The target is a DUF3168 domain-containing protein from Actinomycetes. Its site consists mainly of strands and loops, where acidic side chains lie among aromatic and aliphatic ones.

Target sequence: MYPHLDQVGTVAVLDALSPGQNAPWLVEGVLYCWLESEDEYLYQGWEPDGVEHLTVTIGHRPDWAIEIEVSGRVDGTEQLRRLVLTLLEHGGVVTDDYSDHAWTAGEIRSHARHEGLTFFDFRGSYNRLI

Starting 75-residue minibinder: QPPDDFFWRVGAPPPVRELNRRLFAGQLEAVASFSPRVLRRYSRRYRRAGRTLPAFEAEVRRRYSDEEVEEILSA

Structure prediction before any mutation:
């Protein structure tokens, strides 16, 4: 996730949502949030073409990101939407694991579809694998 | 439904995302189709979240040297 809000401001929002816990932040009891800001770790496991595509999509090469993990034990869809919309309040984009689309807050709020999927549509994605 | 020990739903590198989809589909053999760097990134996220993936870790131990296993599965 790549907010237009700066890294310091983004960290301050996460600190307020997860008091007493960071690295990872635990938001609403189900969202594990990580700051990636070291170049070695931020792009670990990326192919050169993937970094180029991200750079073109965003309009610059990011030097930090927020990664969010949700346990399969819970349906964290609404909690994730709330957090992402909060962090993207001033613009930016987020990618999920189900498409190559970079989602905006407007698209997430409006339940926009790209290739038949909404943001974080793991159920729609799972039904297509069957 | 996804497995209860399944993680990552937002913001992974494209190869890590593909590995996760294949493992989610029960294709444990997919471990052999990805580089140690991709496996390390995949494993790091789970360990940083305090989670374990016993089947993934067992498959890595079967296919890689002790040195590579340490590189993949350590922090």
């Amino acid at each position: 996730m790549y907010p237009h809000l700066d890294q310091v401001g983004t960290v301050a929002v996460l600190d307020a949502l997860s008091p007493g816990q960071n690295a990872p932040w635990l938001v609403e009891g189900v969202l594990y949030c990580w700051l990636e800001s070291e170049d070695e770790y931020l792009y670990q496991g990326w192919e050169p073409d993937g970094v180029e595509h991200l750079t073109v999509t965003i309009g610059h090469r990011p030097d930090w990101a927020i990664e969010i993990e949700v346990s399969g034990r819970v349906d964290g869809t609404e909690q994730l939407r709330r957090l992402v919309l909060t962090l993207l309040e001033h613009g930016g984009v987020v990618t999920d694991d189900y498409s190559d689309h970079a989602w905006t807050a407007g698209e997430i709020r409006s339940h926009a579809r790209h290739e038949g999927l909404t943001f974080f549509d793991f159920r729609g994605s799972y039904n297509r694998l069957i | 439904q996804p497995p209860d020990d399944f993680f990552w739903r937002v913001g992974a590198p494209p190869p890590v995302r593909e590995l996760n989809r294949r493992l989610f589909a029960g294709q444990l053999e997919a471990v052999a189709s990805f580089s140690p760097r991709v496996l390390r990134r995949y494993s790091r996220r789970y360990r940083r979240a305090g989670r374990t993936l016993p089947a993934f870790e067992a498959e890595v131990r079967r296919r890689y040297s002790d040195e590579e296993v340490e590189e993949i599965l350590s922090a």

All structures and binding outcomes described here are computed rather than measured. Each candidate is made from, and compared with, the working design, the best variant up to that point.

V10K+F24L is predicted to weaken binding. In the starting design, binder strand residue Val10 rests against target Ile68, Leu80 and Phe120, and first-helix Phe24 meets target Tyr126. The candidate cannot be placed reliably, but a lysine charge among those nonpolar groups is a plausible cost.

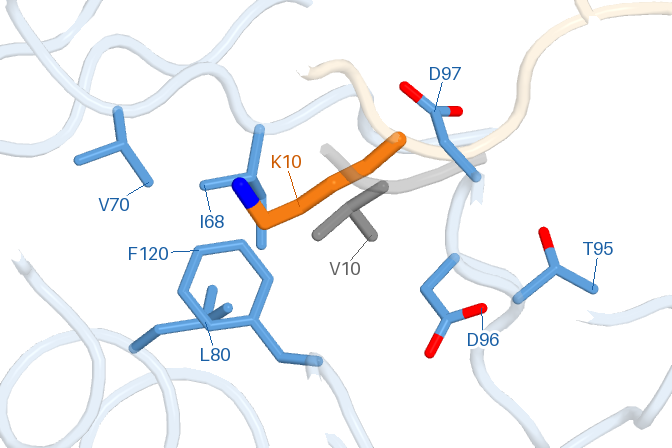
V10K near target Ile68, Leu80 and Phe120, with the old side chain gray, the new one orange and target residues blue. Here and below, any dashes link polar atoms that lie close in one sampled model; the text goes by what most predictions agree on, which may be fewer bonds.

With P13A+R41M, predicted binding is reduced. Binder loop residue Pro13 originally lies against target Gly45 and Trp46, while third-helix Arg41 hydrogen-bonds to target loop backbone and pairs with target Glu67. Methionine cannot supply those polar contacts, but no dependable complex emerges to show which substitution matters.

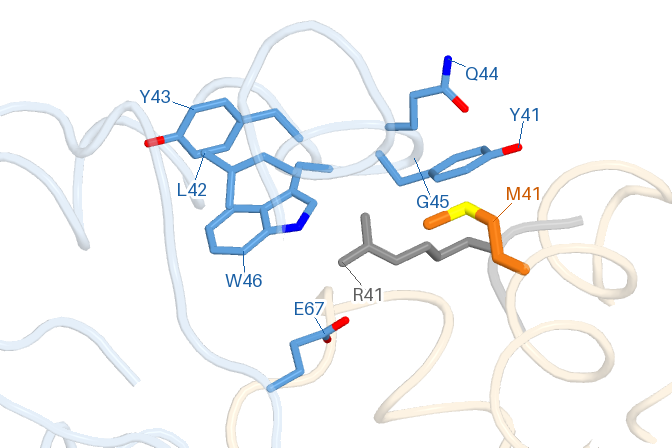
R41M beside target Tyr41, Leu42, Gln44 and Glu67.

G11N+A12R is less likely to bind, by the model. In the binder loop, Gly11 forms a backbone hydrogen bond with target Thr95, and Ala12 grazes target Asp97. Larger side chains may crowd this close approach, although the candidate's placement is uncertain.

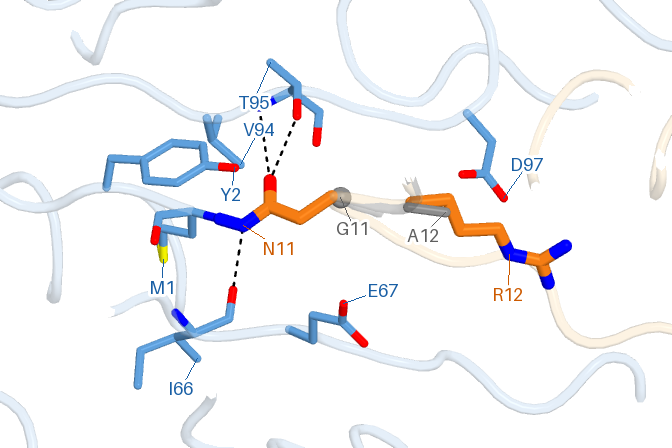
G11N+A12R near target Val94, Thr95 and Asp97.

G11I+R51Q is expected to reduce affinity. Replacing binder loop residue Arg51 removes a like charge near target Arg73, yet no convincing complex results. Any relief may be outweighed by branched isoleucine disturbing the backbone contact with target Thr95.

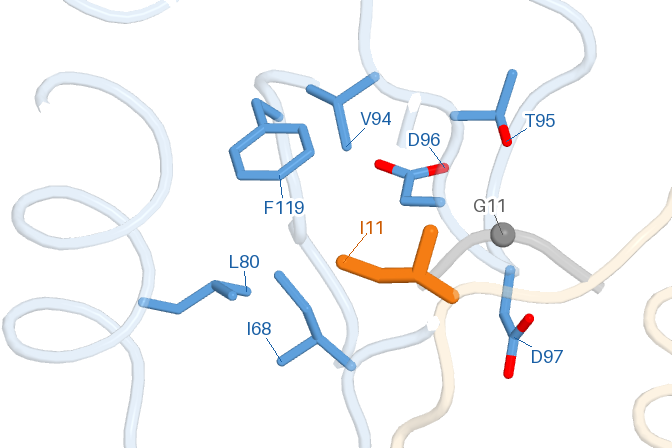
G11I among target Ile68, Val94, Thr95 and Phe119.

P13W+A49F is predicted to diminish binding. Binder Pro13 originally meets target Trp46, and third-helix Ala49 brushes target Trp34. The new rings may be too bulky for these positions, though the binding arrangement is too uncertain to tell.

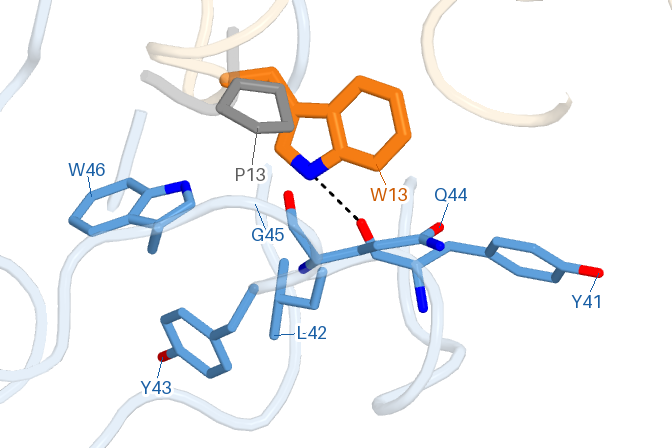
P13W beside target Gly45 and Trp46.

For Q1V+A12R, predicted binding is reduced. The binder's terminal Gln1 has no persistent partner, and Ala12 only skims target Asp97. Neither candidate containing Arg12 docks reliably, suggesting that this loop accommodates arginine poorly despite the nearby acid.

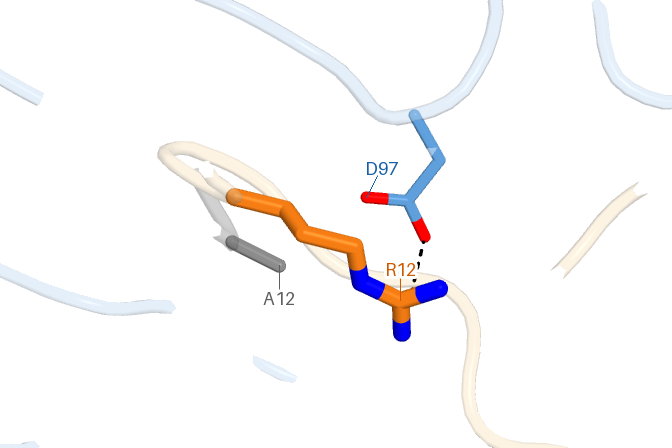
A12R beside target Asp97.

R9F+E18R is predicted to strengthen binding greatly. On the binder strand, Phe9 keeps the backbone hydrogen bonds to target Asp97 and adds packing against target Glu69 and Asp97. In the first helix, Arg18 replaces an unengaged glutamate and forms a salt bridge with target Glu47, a charge reversal that plausibly suits the acidic surface. Both substitutions enter the working design.

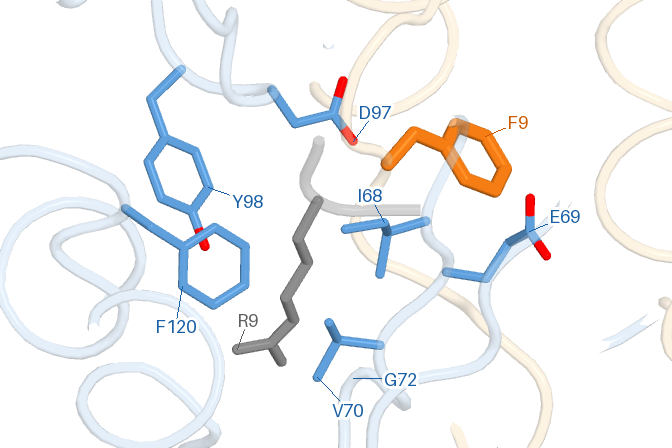
R9F near target Glu69 and Asp97.

R44V+R48F is expected to reduce affinity sharply. In the binder's third helix, Val44 loses arginine's salt bridge to target Glu36 and its packing with target Tyr41. Binder Phe48 reaches target Pro24, Tyr32 and Trp34 but gives up salt bridges to target Glu67 and Glu69. Added nonpolar contact apparently cannot replace the charge pairing.

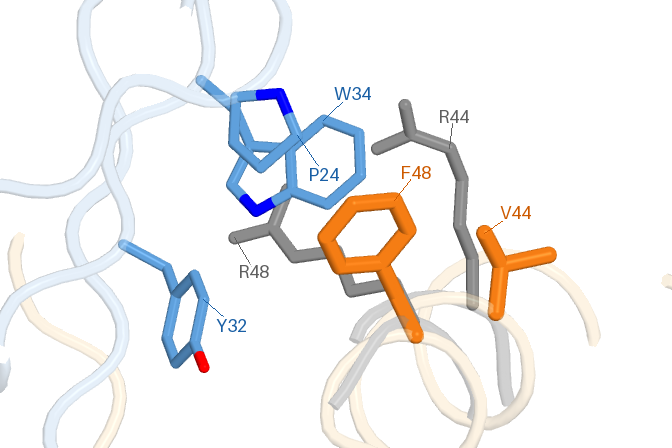
R44V+R48F with target Pro24, Tyr32 and Trp34, the old binder overlaid on the new pose.

R18E+R37S is much less likely to bind, by the model. Returning binder position 18 to glutamate removes the salt bridge to target Glu47, while third-helix position 37 trades packing against target Gln44 for a hydrogen bond to the target Gly45 backbone. The result fits a useful role for Arg18 without isolating it.

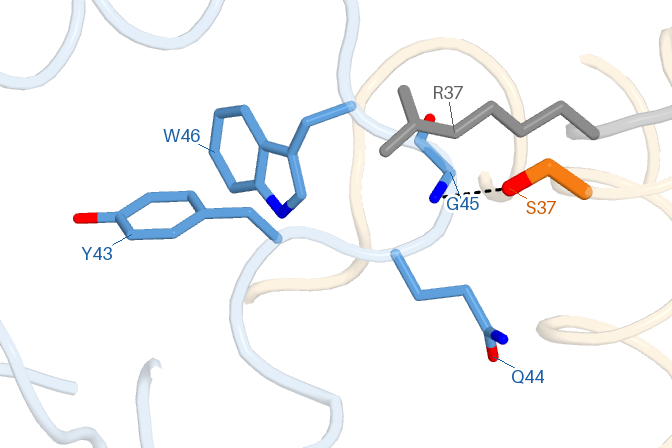
R37S beside target Gln44 and Gly45.

R44M+R51E is predicted to weaken binding. Binder Glu51 turns a like-charge encounter with target Arg73 into a salt bridge. Binder Met44 still lies against target Tyr41 but cannot pair with target Glu36, a loss that may outweigh the gain.

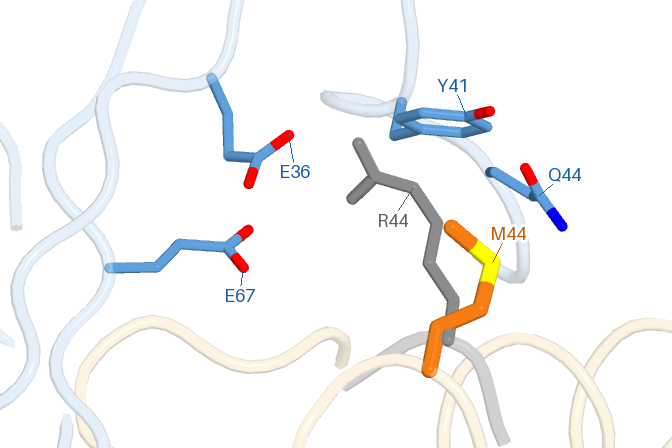
R44M near target Glu36 and Tyr41.

With N20Y+R37P, predicted binding is greatly reduced. First-helix Tyr20 exchanges asparagine's hydrogen bond to target Asp97 for one to target Tyr98, and lies against both. Binder Pro37 retains little of arginine's contact with target Gln44 and, lacking an amide hydrogen, may disturb the third helix.

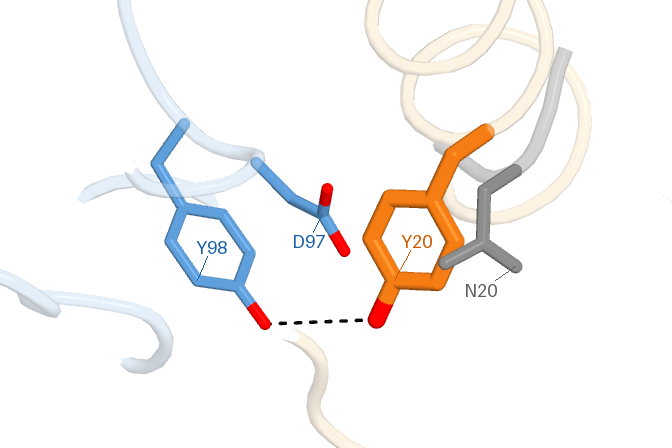
N20Y beside target Asp97 and Tyr98.

F24A+R41A is expected to enhance affinity. Binder Ala24 gives up most of phenylalanine's contact with target Gly72 and Leu129. Binder Ala41 still touches target Gln44 but loses arginine's polar contacts, while binder Arg45 gains a salt bridge to target Glu67 and binder Val10 regains target Phe120. The local losses do not explain the improvement, though smaller side chains may let neighbors settle better. Both alanines are carried forward.

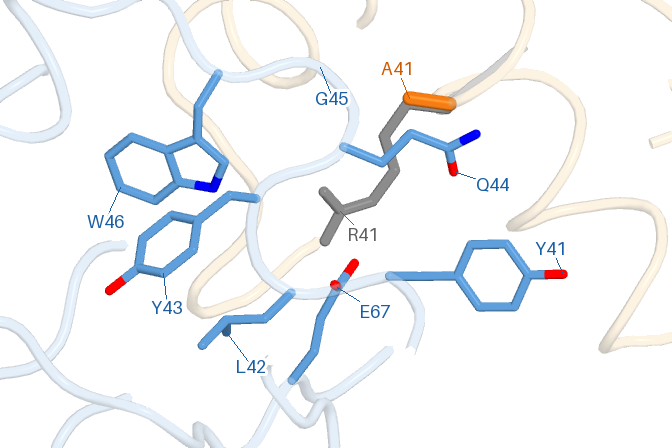
R41A near target Tyr41, Gln44 and Glu67.

F9I+G11A is predicted to diminish binding markedly. Binder Ile9 still meets target Glu69 but loses packing and backbone pairing with target Asp97. Binder Ala11 keeps the bond to target Thr95 and adds contact with target Met1. Branching at position 9 or the added methyl at 11 may strain this closely paired segment.

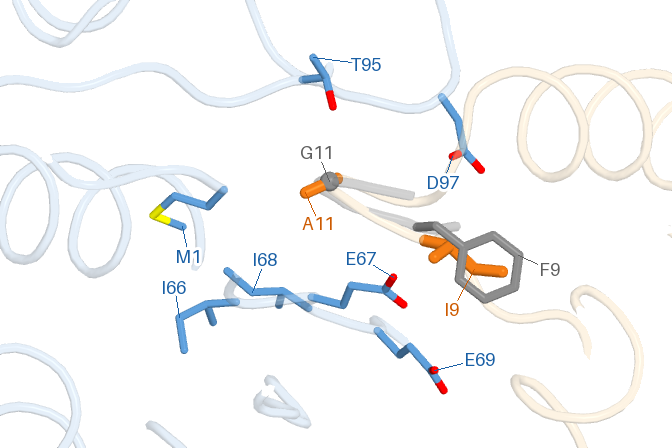
F9I+G11A among target Met1, Glu69, Thr95 and Asp97.

For N20Y+R21N, predicted binding is strongly reduced. Binder Tyr20 touches target Asp97 without asparagine's hydrogen bond. Next to it in the first helix, Asn21 keeps arginine's bond to the target Asp97 backbone but loses contact with target Tyr98 and the salt bridge to target Asp100, probably for want of reach and charge.

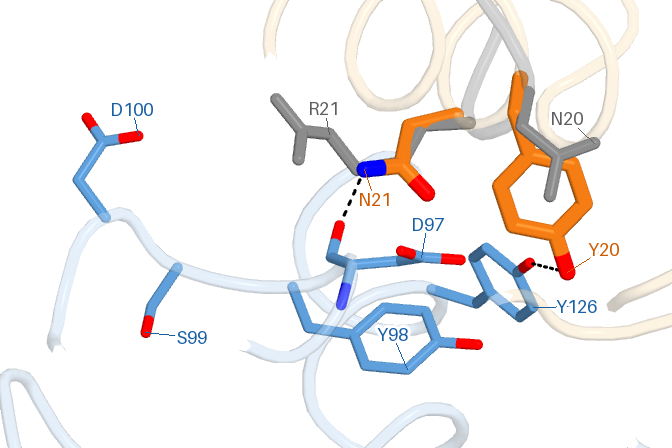
N20Y+R21N near target Asp97, Tyr98 and Asp100.

R21Y+R48K is far less likely to bind, by the model. Binder Tyr21 contacts target Leu129 in place of Asp97, Tyr98 and Asp100. Binder Lys48 stays against target Trp34 but loses salt bridges to target Glu36, Glu67 and Glu69. Arginine's broad guanidinium group may span these acids in a way lysine cannot.

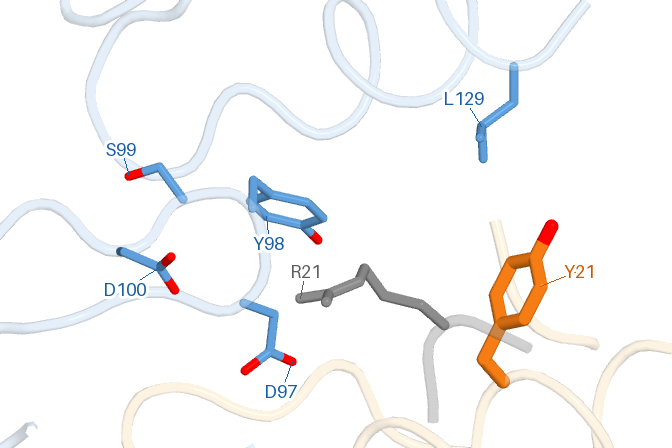
R21Y near target Asp97, Tyr98, Asp100 and Leu129.

P3D+D4P is predicted to weaken binding. In the binder's opening loop, Asp3 replaces an unengaged proline and only grazes target Gly72. Binder Pro4 still touches target Arg73 but loses aspartate's salt bridge and backbone hydrogen bond to it. Those losses or an altered loop shape could contribute.

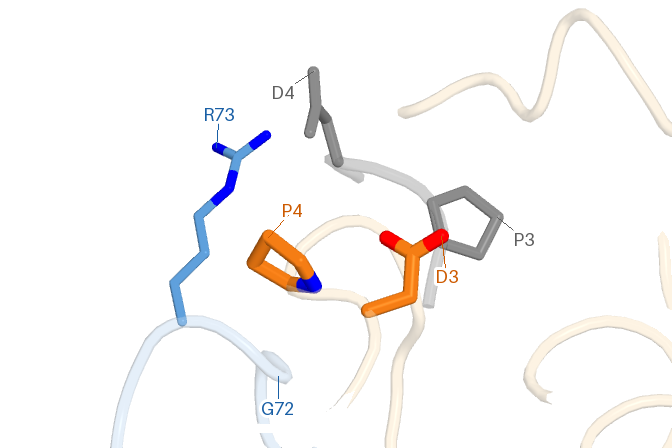
P3D+D4P with target Gly72 and Arg73, the old binder overlaid on the new pose.

With D4P+F9R, predicted binding is improved. Binder Pro4 now has no lasting target contact, while the restored Arg9 keeps the backbone bonds to target Asp97 and forms salt bridges with target Glu67 and Glu69. These bridges, absent from Arg9 in the starting design, may outweigh the lost contact with target Arg73. The result also hints that the earlier R9F+E18R gain owes more to Arg18. Both substitutions join the working design.

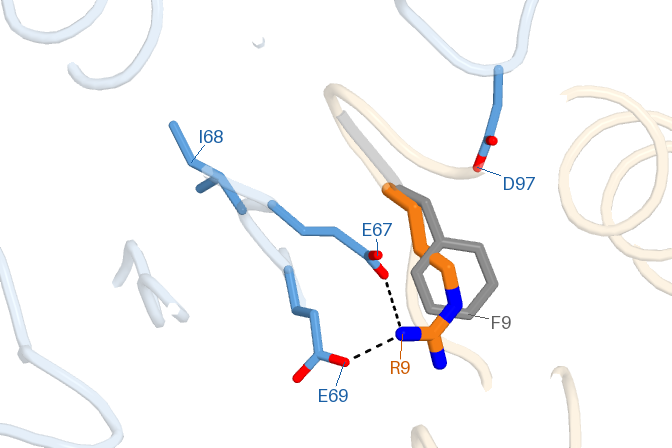
F9R beside target Glu67, Glu69 and Asp97.

F6L+A12T is expected to reduce affinity substantially. In the binder loops flanking the strand, Leu6 preserves the backbone bond to target Gly72, and Thr12, like alanine, only brushes target Glu67, Thr95 and Asp97. Binder Arg9 loses its bridge to target Glu67, but contacts at the substituted positions do not explain the decline.

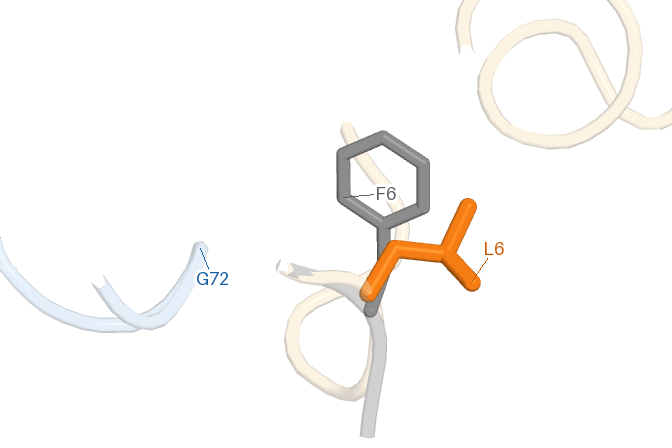
F6L beside target Gly72.

The best design overall carries D4P+E18R+F24A+R41A relative to the start. It is predicted to bind far better than the starting design, and its interface is modelled with confidence.

Final sequence: QPPPDFFWRVGAPPPVRRLNRRLAAGQLEAVASFSPRVLRAYSRRYRRAGRTLPAFEAEVRRRYSDEEVEEILSA

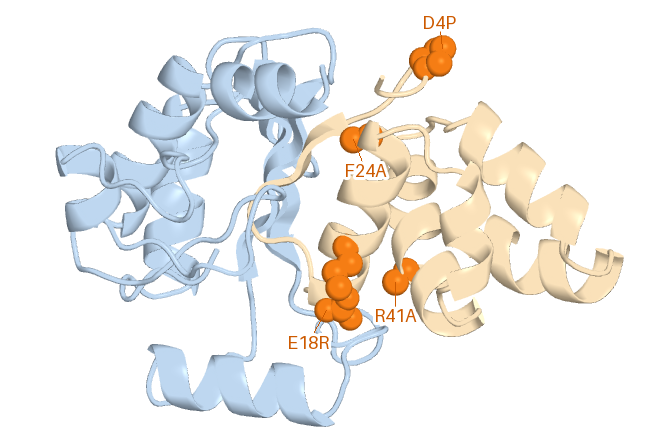
The final complex, with the target pale blue, the binder pale orange and side chains that differ from the start as orange spheres.

The predictions favor a binder whose short strand and flanking loops make backbone hydrogen bonds with target Ile68, Val70, Gly72, Thr95 and Asp97. Along this segment, aromatic Phe7 and Trp8 provide packing, nonpolar Val10 fills the patch formed by target Ile68, Leu80, Phe119 and Phe120, and Arg9 reaches target Glu67 and Glu69. Small Gly11 and Ala12 lead into binder Pro13 and Pro14, which rest on target Trp46.

On the binder helices, the predictions favor arginines facing acids: Arg17 and Arg21 toward target Asp100, Arg18 toward target Glu47, and Arg44, Arg45 and Arg48 toward the cluster of target Glu36, Glu67 and Glu69. Binder Asn20 supplies a compact hydrogen-bonding group for target Asp97, and alanine suffices at binder positions 24 and 41.

Because every candidate pairs two substitutions, preferences at single positions remain inferences. Within that limit, the predictions disfavor charge at binder position 10, larger side chains at 11 and 12, replacement of Pro13, tyrosine at 20, and loss of arginine at 18, 21, 37, 44 or 48, even when lysine preserves the charge at 48.